# Side-chain changes in a minibinder for a reactive intermediate/imine deaminase

The starting design was an 89-residue helical minibinder directed at a reactive intermediate/imine deaminase from a Planctomycetota bacterium. All structures and binding effects were predicted by computation, and none was measured.

Target sequence: MSSSPLLRQFSSEAAPPPSGPYSQAVEAGGLLFLSGQIGLKPDVEGLPEGVEDQAVQVLKNLEAVLHAANSTTNKVAKVAIYLVDLGDFSLVNEIYKDFFGEHRPARVCVGVASLPLGAKVEMDFIALAS

Starting binder sequence: SEPEEAIREVIEEARENEGSSGYEVVFKVMDLPREGRSSEDREVYRRLLREAFKYGRALEEAESEEGRREALRRFLEFAEELLEEVRRR

In silico complex, binder last:
């Protein structure tokens, strides 16, 4: 009965604080579940105008949370990509490819009606826990 | 020029860091402002970002101090050459 909690929460100040009742990441059963991230900076209001800059910021936010949870990009098992405009996929995919290098997580990419704050892109990860 | 200044700042971060943490270099490159930049400057930043990602992964995969120093040396060599390329524009 004195074992660790069943769920562990992680956060990083290098990513935007949660804007609601959720955690940046939760560990359960050997996996990390990361909250979706849009291209907000932790210390600046507003989003970059273009999808390219938003995608870079999304990945930065997610990587910051991974590091806070003692995980790494090569431990990411699943990625979800949400785009308001699927025409942006090829540009987002180029940045994504450079980010992961040779690593190939499972992936879904879907078009959505809208994203928070008028964002053009959002992503979430599921990763192995450290 | 601004790309020149940005590259110089990234080089300084990498040297001061000495390969102890790759994510600080990667984050610095990710933070470079791209809005309002020319297509040539955006391409410079994208090339630098691609190499910064490679550097970060090489540091995570390194199994020795020598491996980390080699990763740093390769990144600095690229960044110095990119800096000179930008200076010649």
């Amino acid at each position: 009965m004195s074992s660790s909690p069943l769920l562990r929460q992680f956060s990083s100040e290098a990513a935007p604080p949660p804007s609601g009742p959720y955690s940046q990441a939760v560990e359960a059963g050997g996996l990390l579940f990361l909250s979706g991230q849009i291209g907000l900076k932790p210390d600046v209001e507003g989003l970059p105008e273009g999808v390219e800059d938003q995608a870079v910021q999304v990945l930065k936010n997610l990587e910051a949370v991974l590091h806070a949870a003692n995980s790494t990009t090569n431990k990411v098992a699943k990625v979800a990509i949400y785009l308001v405009d699927l025409g942006d996929f090829s540009l987002v995919n180029e940045i994504y490819k450079d980010f992961f290098g040779e690593h190939r997580p499972a992936r879904v990419c879907v078009g959505v009606a809208s994203l928070p704050l008028g964002a053009k892109v959002e992503m979430d990860f599921i990763a192995l826990a450290s | 020029s601004e790309p020149e200044e940005a590259i110089r700042e990234v080089i300084e971060e990498a040297r001061e860091n000495e390969g102890s943490s790759g994510y600080e270099v990667v984050f610095k490159v990710m933070d470079l402002p791209r809005e309002g930049r020319s297509s040539e400057d955006r391409e410079v930043y994208r090339r630098l970002l691609r190499e910064a990602f490679k550097y970060g992964r090489a540091l995570e995969e390194a199994e020795s101090e020598e491996g980390r120093r080699e990763a740093l040396r390769r990144f600095l060599e690229f960044a110095e050459e990119l800096l000179e390329e930008v200076r010649r524009r």

Binder helix 2 laid Y23, F27, M30 and D31 along the target helix bearing V56, K60, E63 and H67. The following loop brought R34 and E35 near target D53. On binder helix 3, R42, R46 and R50 formed salt bridges with target E52, D53, E94 and D98, while F53, R57 and E60 met the region around target F99 and T72. Each mutant was made from and compared with the parent sequence, meaning the best design up to that point.

## F53Y

F53Y, when placed in the parent sequence, shifted predicted binding unfavorably. Binder F53 had rested against target D98 and F99, but the mutant could not be positioned reliably. The added hydroxyl may have lacked room or a hydrogen-bond partner.

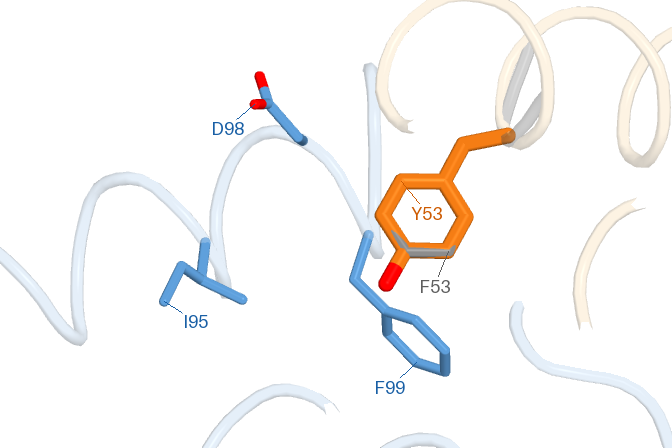
F53Y is shown near target I95, D98 and F99, with the old side chain gray, the new one orange and target residues blue. The close-ups each come from a single predicted structure, whose polar contacts are dashed; a bond that most other predictions lack is treated as absent in the text.

## E60R

Binding was modelled for E60R, which hurt it severely. Binder E60, on helix 3, had touched target T72 and lain near the like-charged E63. Reversing the charge might have relieved repulsion, yet no dependable complex emerged, suggesting that glutamate's fit mattered more.

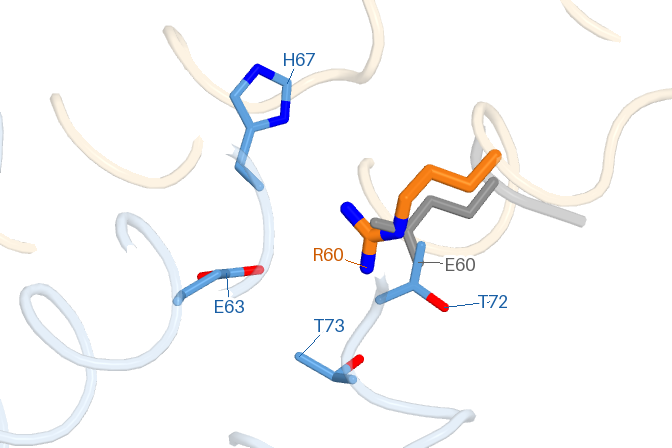
E60R is shown with target E63, H67, T72 and T73.

## F27Q

The F27Q variant was predicted to bind much more strongly than the parent sequence. Binder F27 had lain across target K60, E63 and A64. Glutamine kept the K60 contact and hydrogen-bonded to K60, its backbone and E63, so a polar group plausibly suited this charged patch.

Nearby, binder Y23 reached target A64, binder M30 reached target E63, and the salt bridge from binder D31 moved from target K60 to K41. This mutant became the parent sequence.

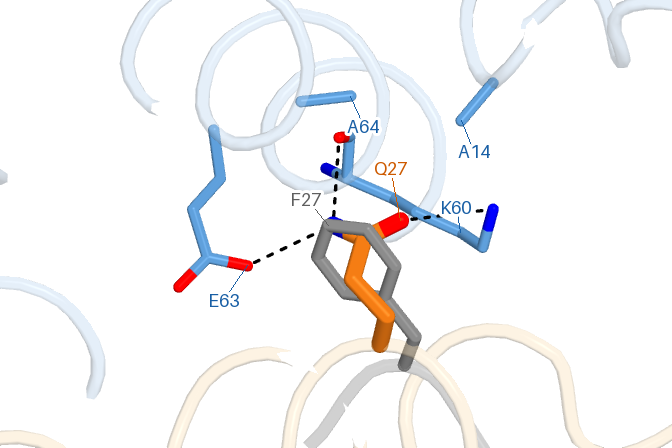
F27Q is shown with target A14, K60, E63 and A64.

## V26M/R42H

V26M/R42H had little effect on computed binding and was not retained. Methionine on binder helix 2 made fuller contact with target E63, which valine had only grazed. Histidine on helix 3 replaced salt bridges to target E52 and D53 with a hydrogen bond and contact to E52. The changes may have offset each other or each mattered little.

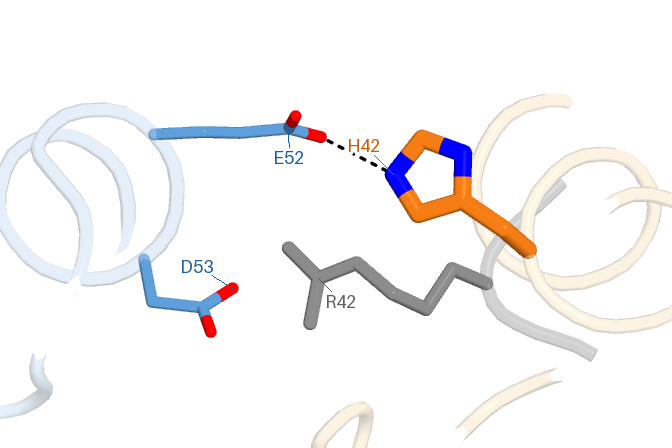
R42H is shown with target E52 and D53.

## D31Q

Against the parent sequence, D31Q lost heavily on predicted affinity. Glutamine still touched target K60, but the salt bridge from binder D31 to target K41 disappeared. A neutral amide was apparently a poor substitute for a negative charge beside these lysines.

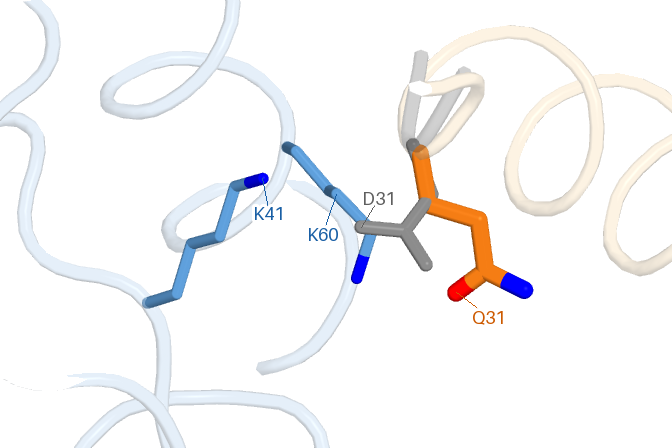
D31Q is shown with target K41 and K60.

## D31A/L49F

D31A/L49F shifted modelled binding sharply downward and left the binding arrangement uncertain. Alanine removed the charge that paired with target K41, while phenylalanine enlarged a helix 3 side chain touching target V56. Losing the acid could have sufficed, given D31Q, but crowding may also have contributed.

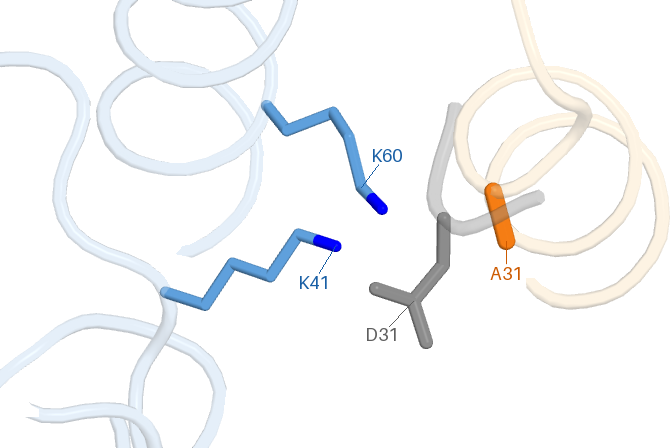
D31A is shown with target K41 and K60.

## M30Y

Binding was computed for M30Y, which hurt it greatly. Binder M30 had contacted target V56, L59, K60 and E63. Tyrosine kept V56 and K60 and hydrogen-bonded to E63, but lost L59. Binder Q27 also lost its hydrogen bonds to target E63 and the K60 backbone, and binder D31 switched from target K41 back to K60. The rigid ring probably fitted less well than flexible methionine and disturbed its neighbors.

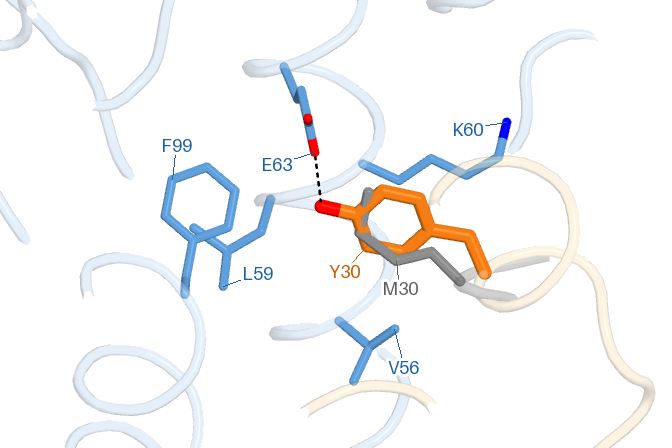
M30Y is shown with target V56, L59, K60, E63 and F99.

## L49T/R50N

The L49T/R50N variant was expected to bind far more weakly than the parent sequence, and no credible placement was found. Threonine offered target V56 less nonpolar surface than leucine, and asparagine could not reproduce arginine's salt bridge to target D98. Either loss could have been responsible.

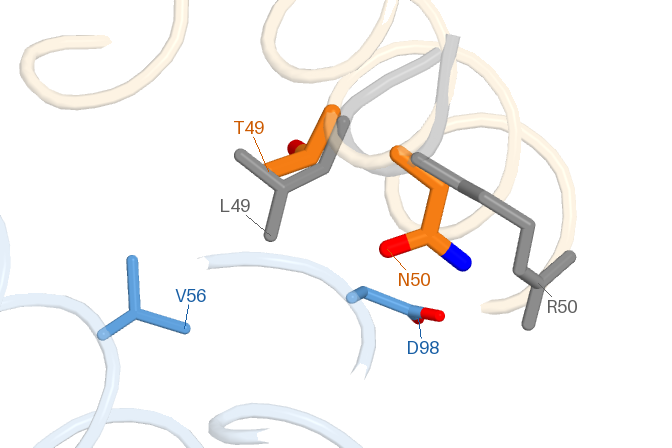
L49T/R50N is overlaid on the parent sequence's pose, with target V56 and D98.

## M30F/R42D

M30F/R42D greatly weakened predicted binding, leaving no well-defined complex. Phenylalanine again put a ring where methionine had met target V56 and L59. Aspartate placed a negative charge where arginine had paired with target E52 and D53. Poor fit and repulsion were both plausible causes.

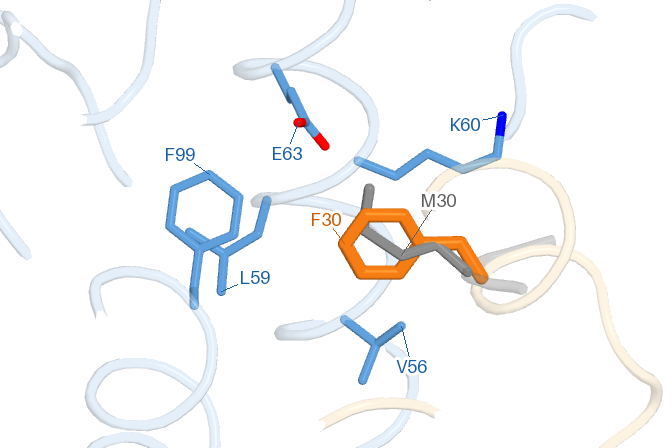
M30F is shown with target V56, L59, K60, E63 and F99.

## Y23E/L49M

Against the parent sequence, Y23E/L49M lost by a wide margin on computed affinity and could not be docked with confidence. Binder Y23 had covered target E63, A64 and H67, so glutamate removed a broad ring and brought like charges together. Methionine altered the shape facing target V56, and its contribution could not be separated.

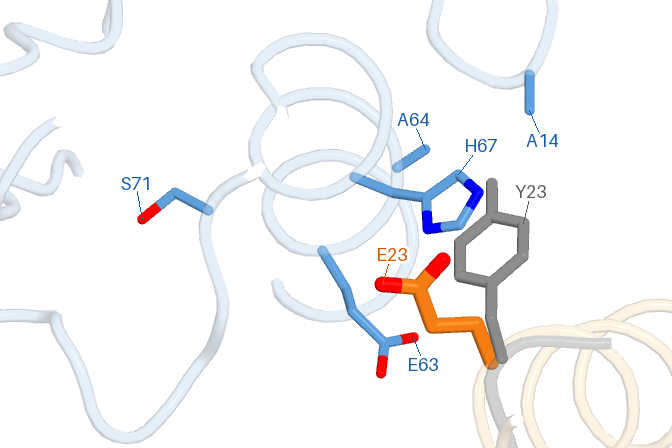
Y23E is overlaid on the parent sequence's pose, with target A14, E63, A64, H67 and S71.

## Q27Y/E61A

Q27Y/E61A shifted predicted binding favorably and became the parent sequence. Tyrosine lay against target K60 without glutamine's hydrogen bonds, which were evidently not essential. Binder position 61, on helix 3, had no lasting target contact before or after.

Binder Y23 gained a hydrogen bond to target E63, binder D31 bridged target K60 as well as K41, and binder R34 reached target E52. Binder Y23, M30 and D31 lost close contact with target A64, E63 and K60, respectively. The benefit may have come from this rearrangement or from removing negative charge, and neither change could be credited alone.

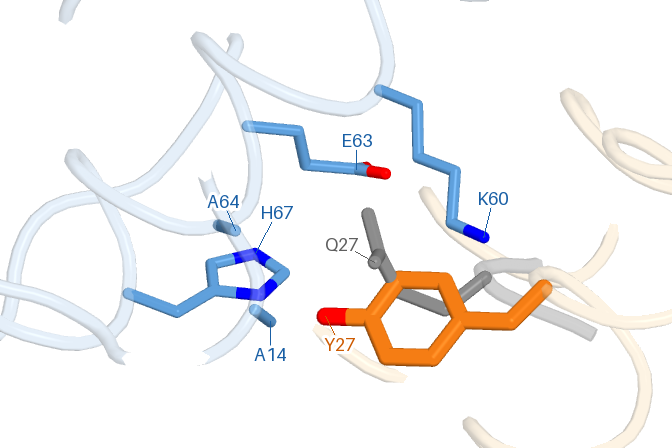
Q27Y is shown with target A14, K60, E63, A64 and H67.

## E60L

Binding was modelled for E60L, which hurt it badly and left its geometry unresolved. In the updated parent sequence, binder E60 touched target T72 and hydrogen-bonded to H67, T73 and the T73 backbone. Neither leucine nor the earlier arginine could accept such bonds through its side chain, which probably outweighed any relief of repulsion from target E63.

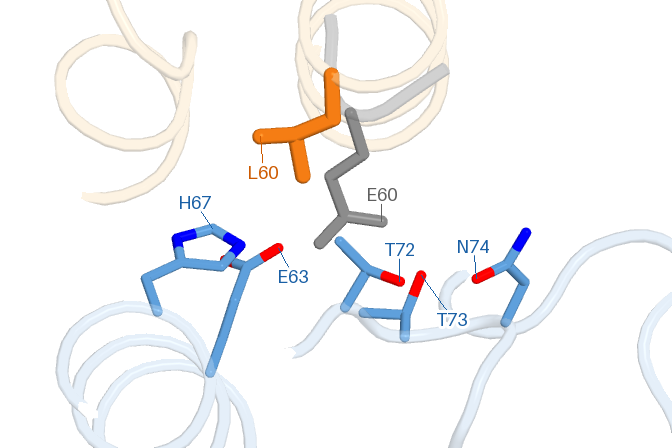
E60L is overlaid on the parent sequence's pose, with target E63, H67, T72, T73 and N74.

## F53L

The F53L variant was predicted to bind much less well than the parent sequence and had no reliable placement. Leucine stayed nonpolar but lacked the flat ring that met target D98 and F99. Together with F53Y, this suggested a site closely matched to phenylalanine.

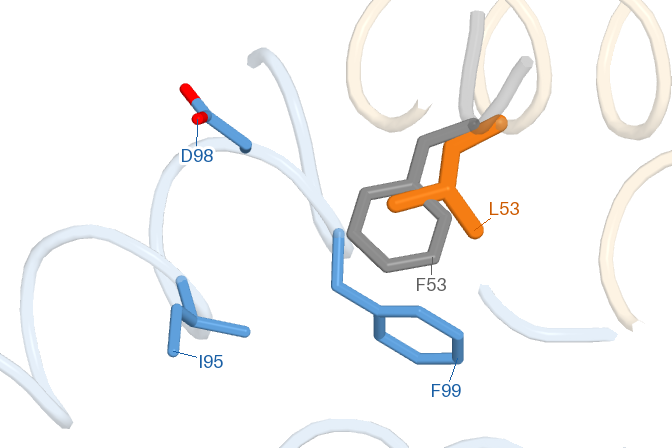
F53L is overlaid on the parent sequence's pose, with target I95, D98 and F99.

## E35A

E35A had essentially no effect on computed binding and was not kept. This binder loop position lost its hydrogen bonds to the backbone of target E49 and G50, but retained contact with E49 and its own backbone bond to target D53. Removing a negative charge near E49 and D53 may have compensated.

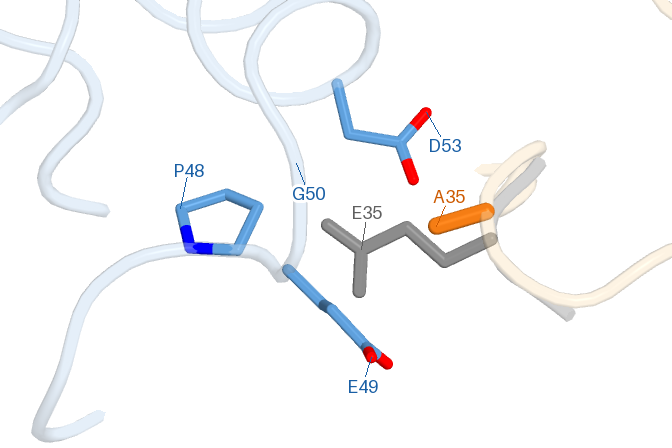
E35A is shown with target P48, E49, G50 and D53.

## R37W

Against the parent sequence, R37W roughly tied on predicted affinity and was set aside. Neither side chain at this loop position engaged the target consistently. Contacts shifted elsewhere without net benefit: binder Y27 gained a hydrogen bond to target H67, for example, while binder R34 lost its backbone bond to target D53.

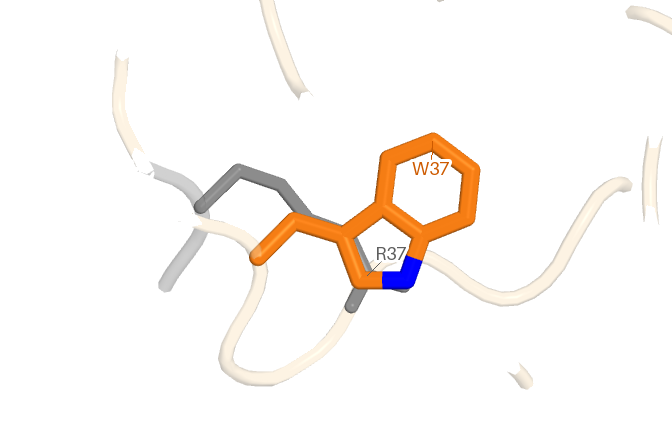
R37W is shown with no target residue close enough to be drawn.

## L49I

L49I left modelled binding about where it was, and the parent sequence stood. Isoleucine preserved the contact with target V56, consistent with its similar size and nonpolar character. Binder Y27 gained contacts with target A14, E63 and A64, while binder Y23 lost target E63 and binder D31 lost its bridge to target K41.

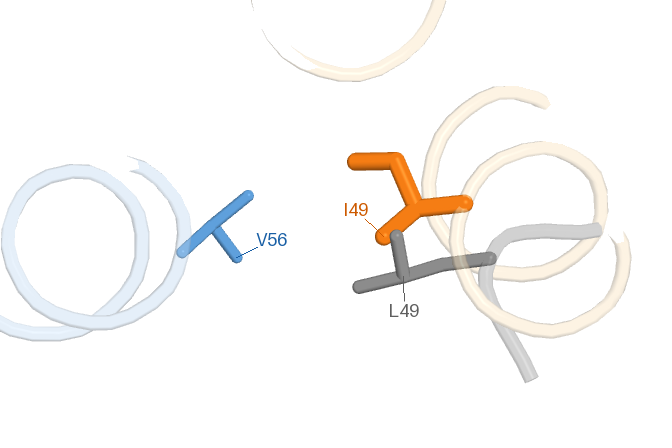
L49I is shown with target V56.

## R50K/E81G

Binding was computed for R50K/E81G, which hurt it. Lysine still touched target D98 but lost arginine's salt bridge, suggesting that positive charge alone was insufficient. Binder E35 also moved its hydrogen bond from the backbone of target E49 to that of E52. Position 81 had no sustained target contact, although glycine could have destabilized binder helix 4.

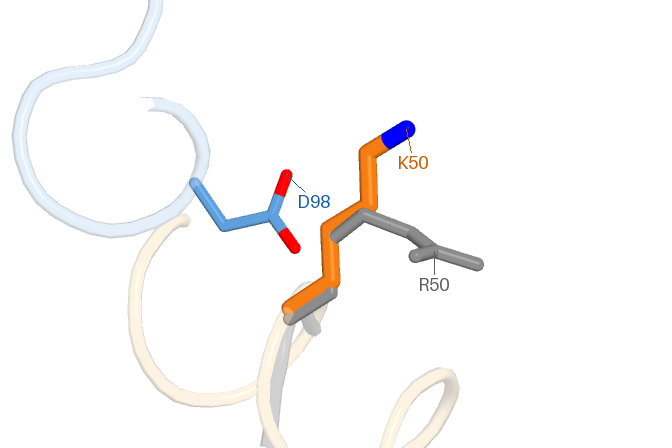
R50K is shown with target D98.

## P3I/R50K

The P3I/R50K variant was expected to bind far more weakly than the parent sequence. Lysine again lost the salt bridge to target D98, and position 3, on binder helix 1, made no persistent target contact. Among other shifts, binder Y23 lost target E63 and binder D31 lost target K41. The repeated decline implicated R50K, although it was never tried alone and the contacts did not clearly explain the larger drop.

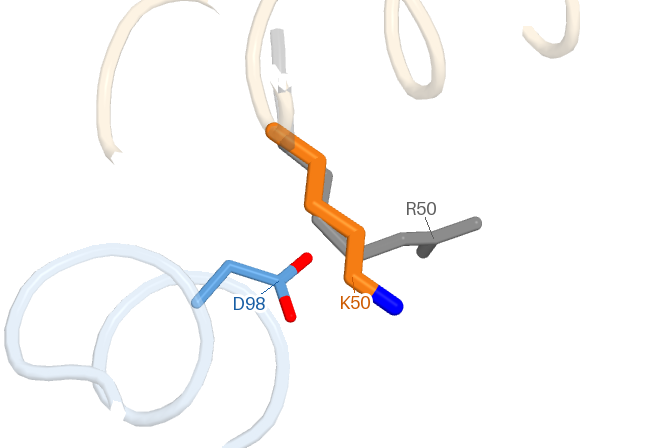
R50K, from the P3I/R50K mutant, is shown with target D98.

## R42H/R57N

R42H/R57N sharply weakened predicted binding and gave no trustworthy complex. Binder R42 had bridged to target E52, while binder R57 had touched target F100 and hydrogen-bonded to the backbone of D98 and F99. Because R42H had been tolerated alongside V26M in an earlier parent sequence, asparagine's shorter reach was the likelier cause, though unproven.

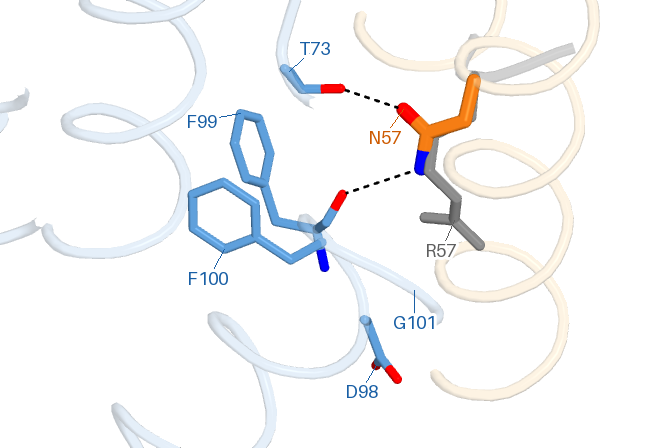
R57N is shown with target T73, D98, F99, F100 and G101.

## The final design and the target's preferences

The best design was the Q27Y/E61A mutant, which differed from the start by F27Y/E61A. Its interface was modelled with confidence, and its predicted binding was far better than that of the starting design.

Final binder sequence: SEPEEAIREVIEEARENEGSSGYEVVYKVMDLPREGRSSEDREVYRRLLREAFKYGRALEAAESEEGRREALRRFLEFAEELLEEVRRR

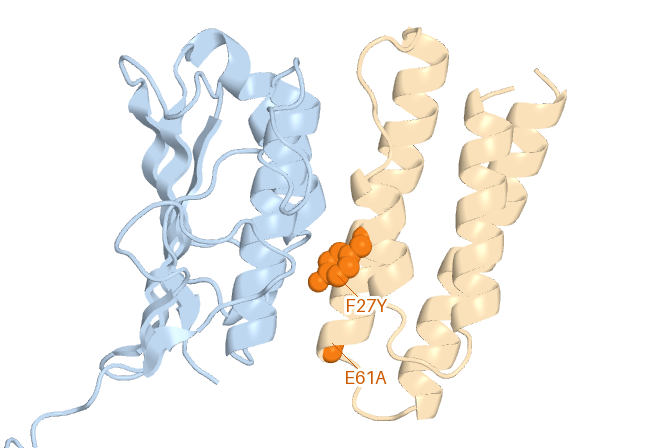
The final complex is shown with the target pale blue, the binder pale orange and the changed side chains as orange spheres.

On binder helix 2, the predictions favored flexible methionine at 30 against target V56 and an acid at 31 beside target K41 and K60. At binder position 27, they favored a side chain with a polar group against target K60: glutamine or, best of all, tyrosine combined with E61A. Keeping binder Y23 against target E63 and H67 was supported only by a paired change.

On binder helix 3, they favored phenylalanine at 53 against target F99, hydrogen-bonding glutamate at 60 beside target H67 and T73, and leucine or isoleucine at 49 against target V56. Paired changes also pointed to arginine at 50 for the salt bridge to target D98, and at 57 to reach the backbone of target D98 and F99. Binder loop positions 35 and 37 tolerated the changes tried.

The predictions argued against rings at binder position 30, neutralizing 31, resizing 53, shortening the arginines at 50 and 57, and replacing the acid at 60 merely because a like charge lay nearby.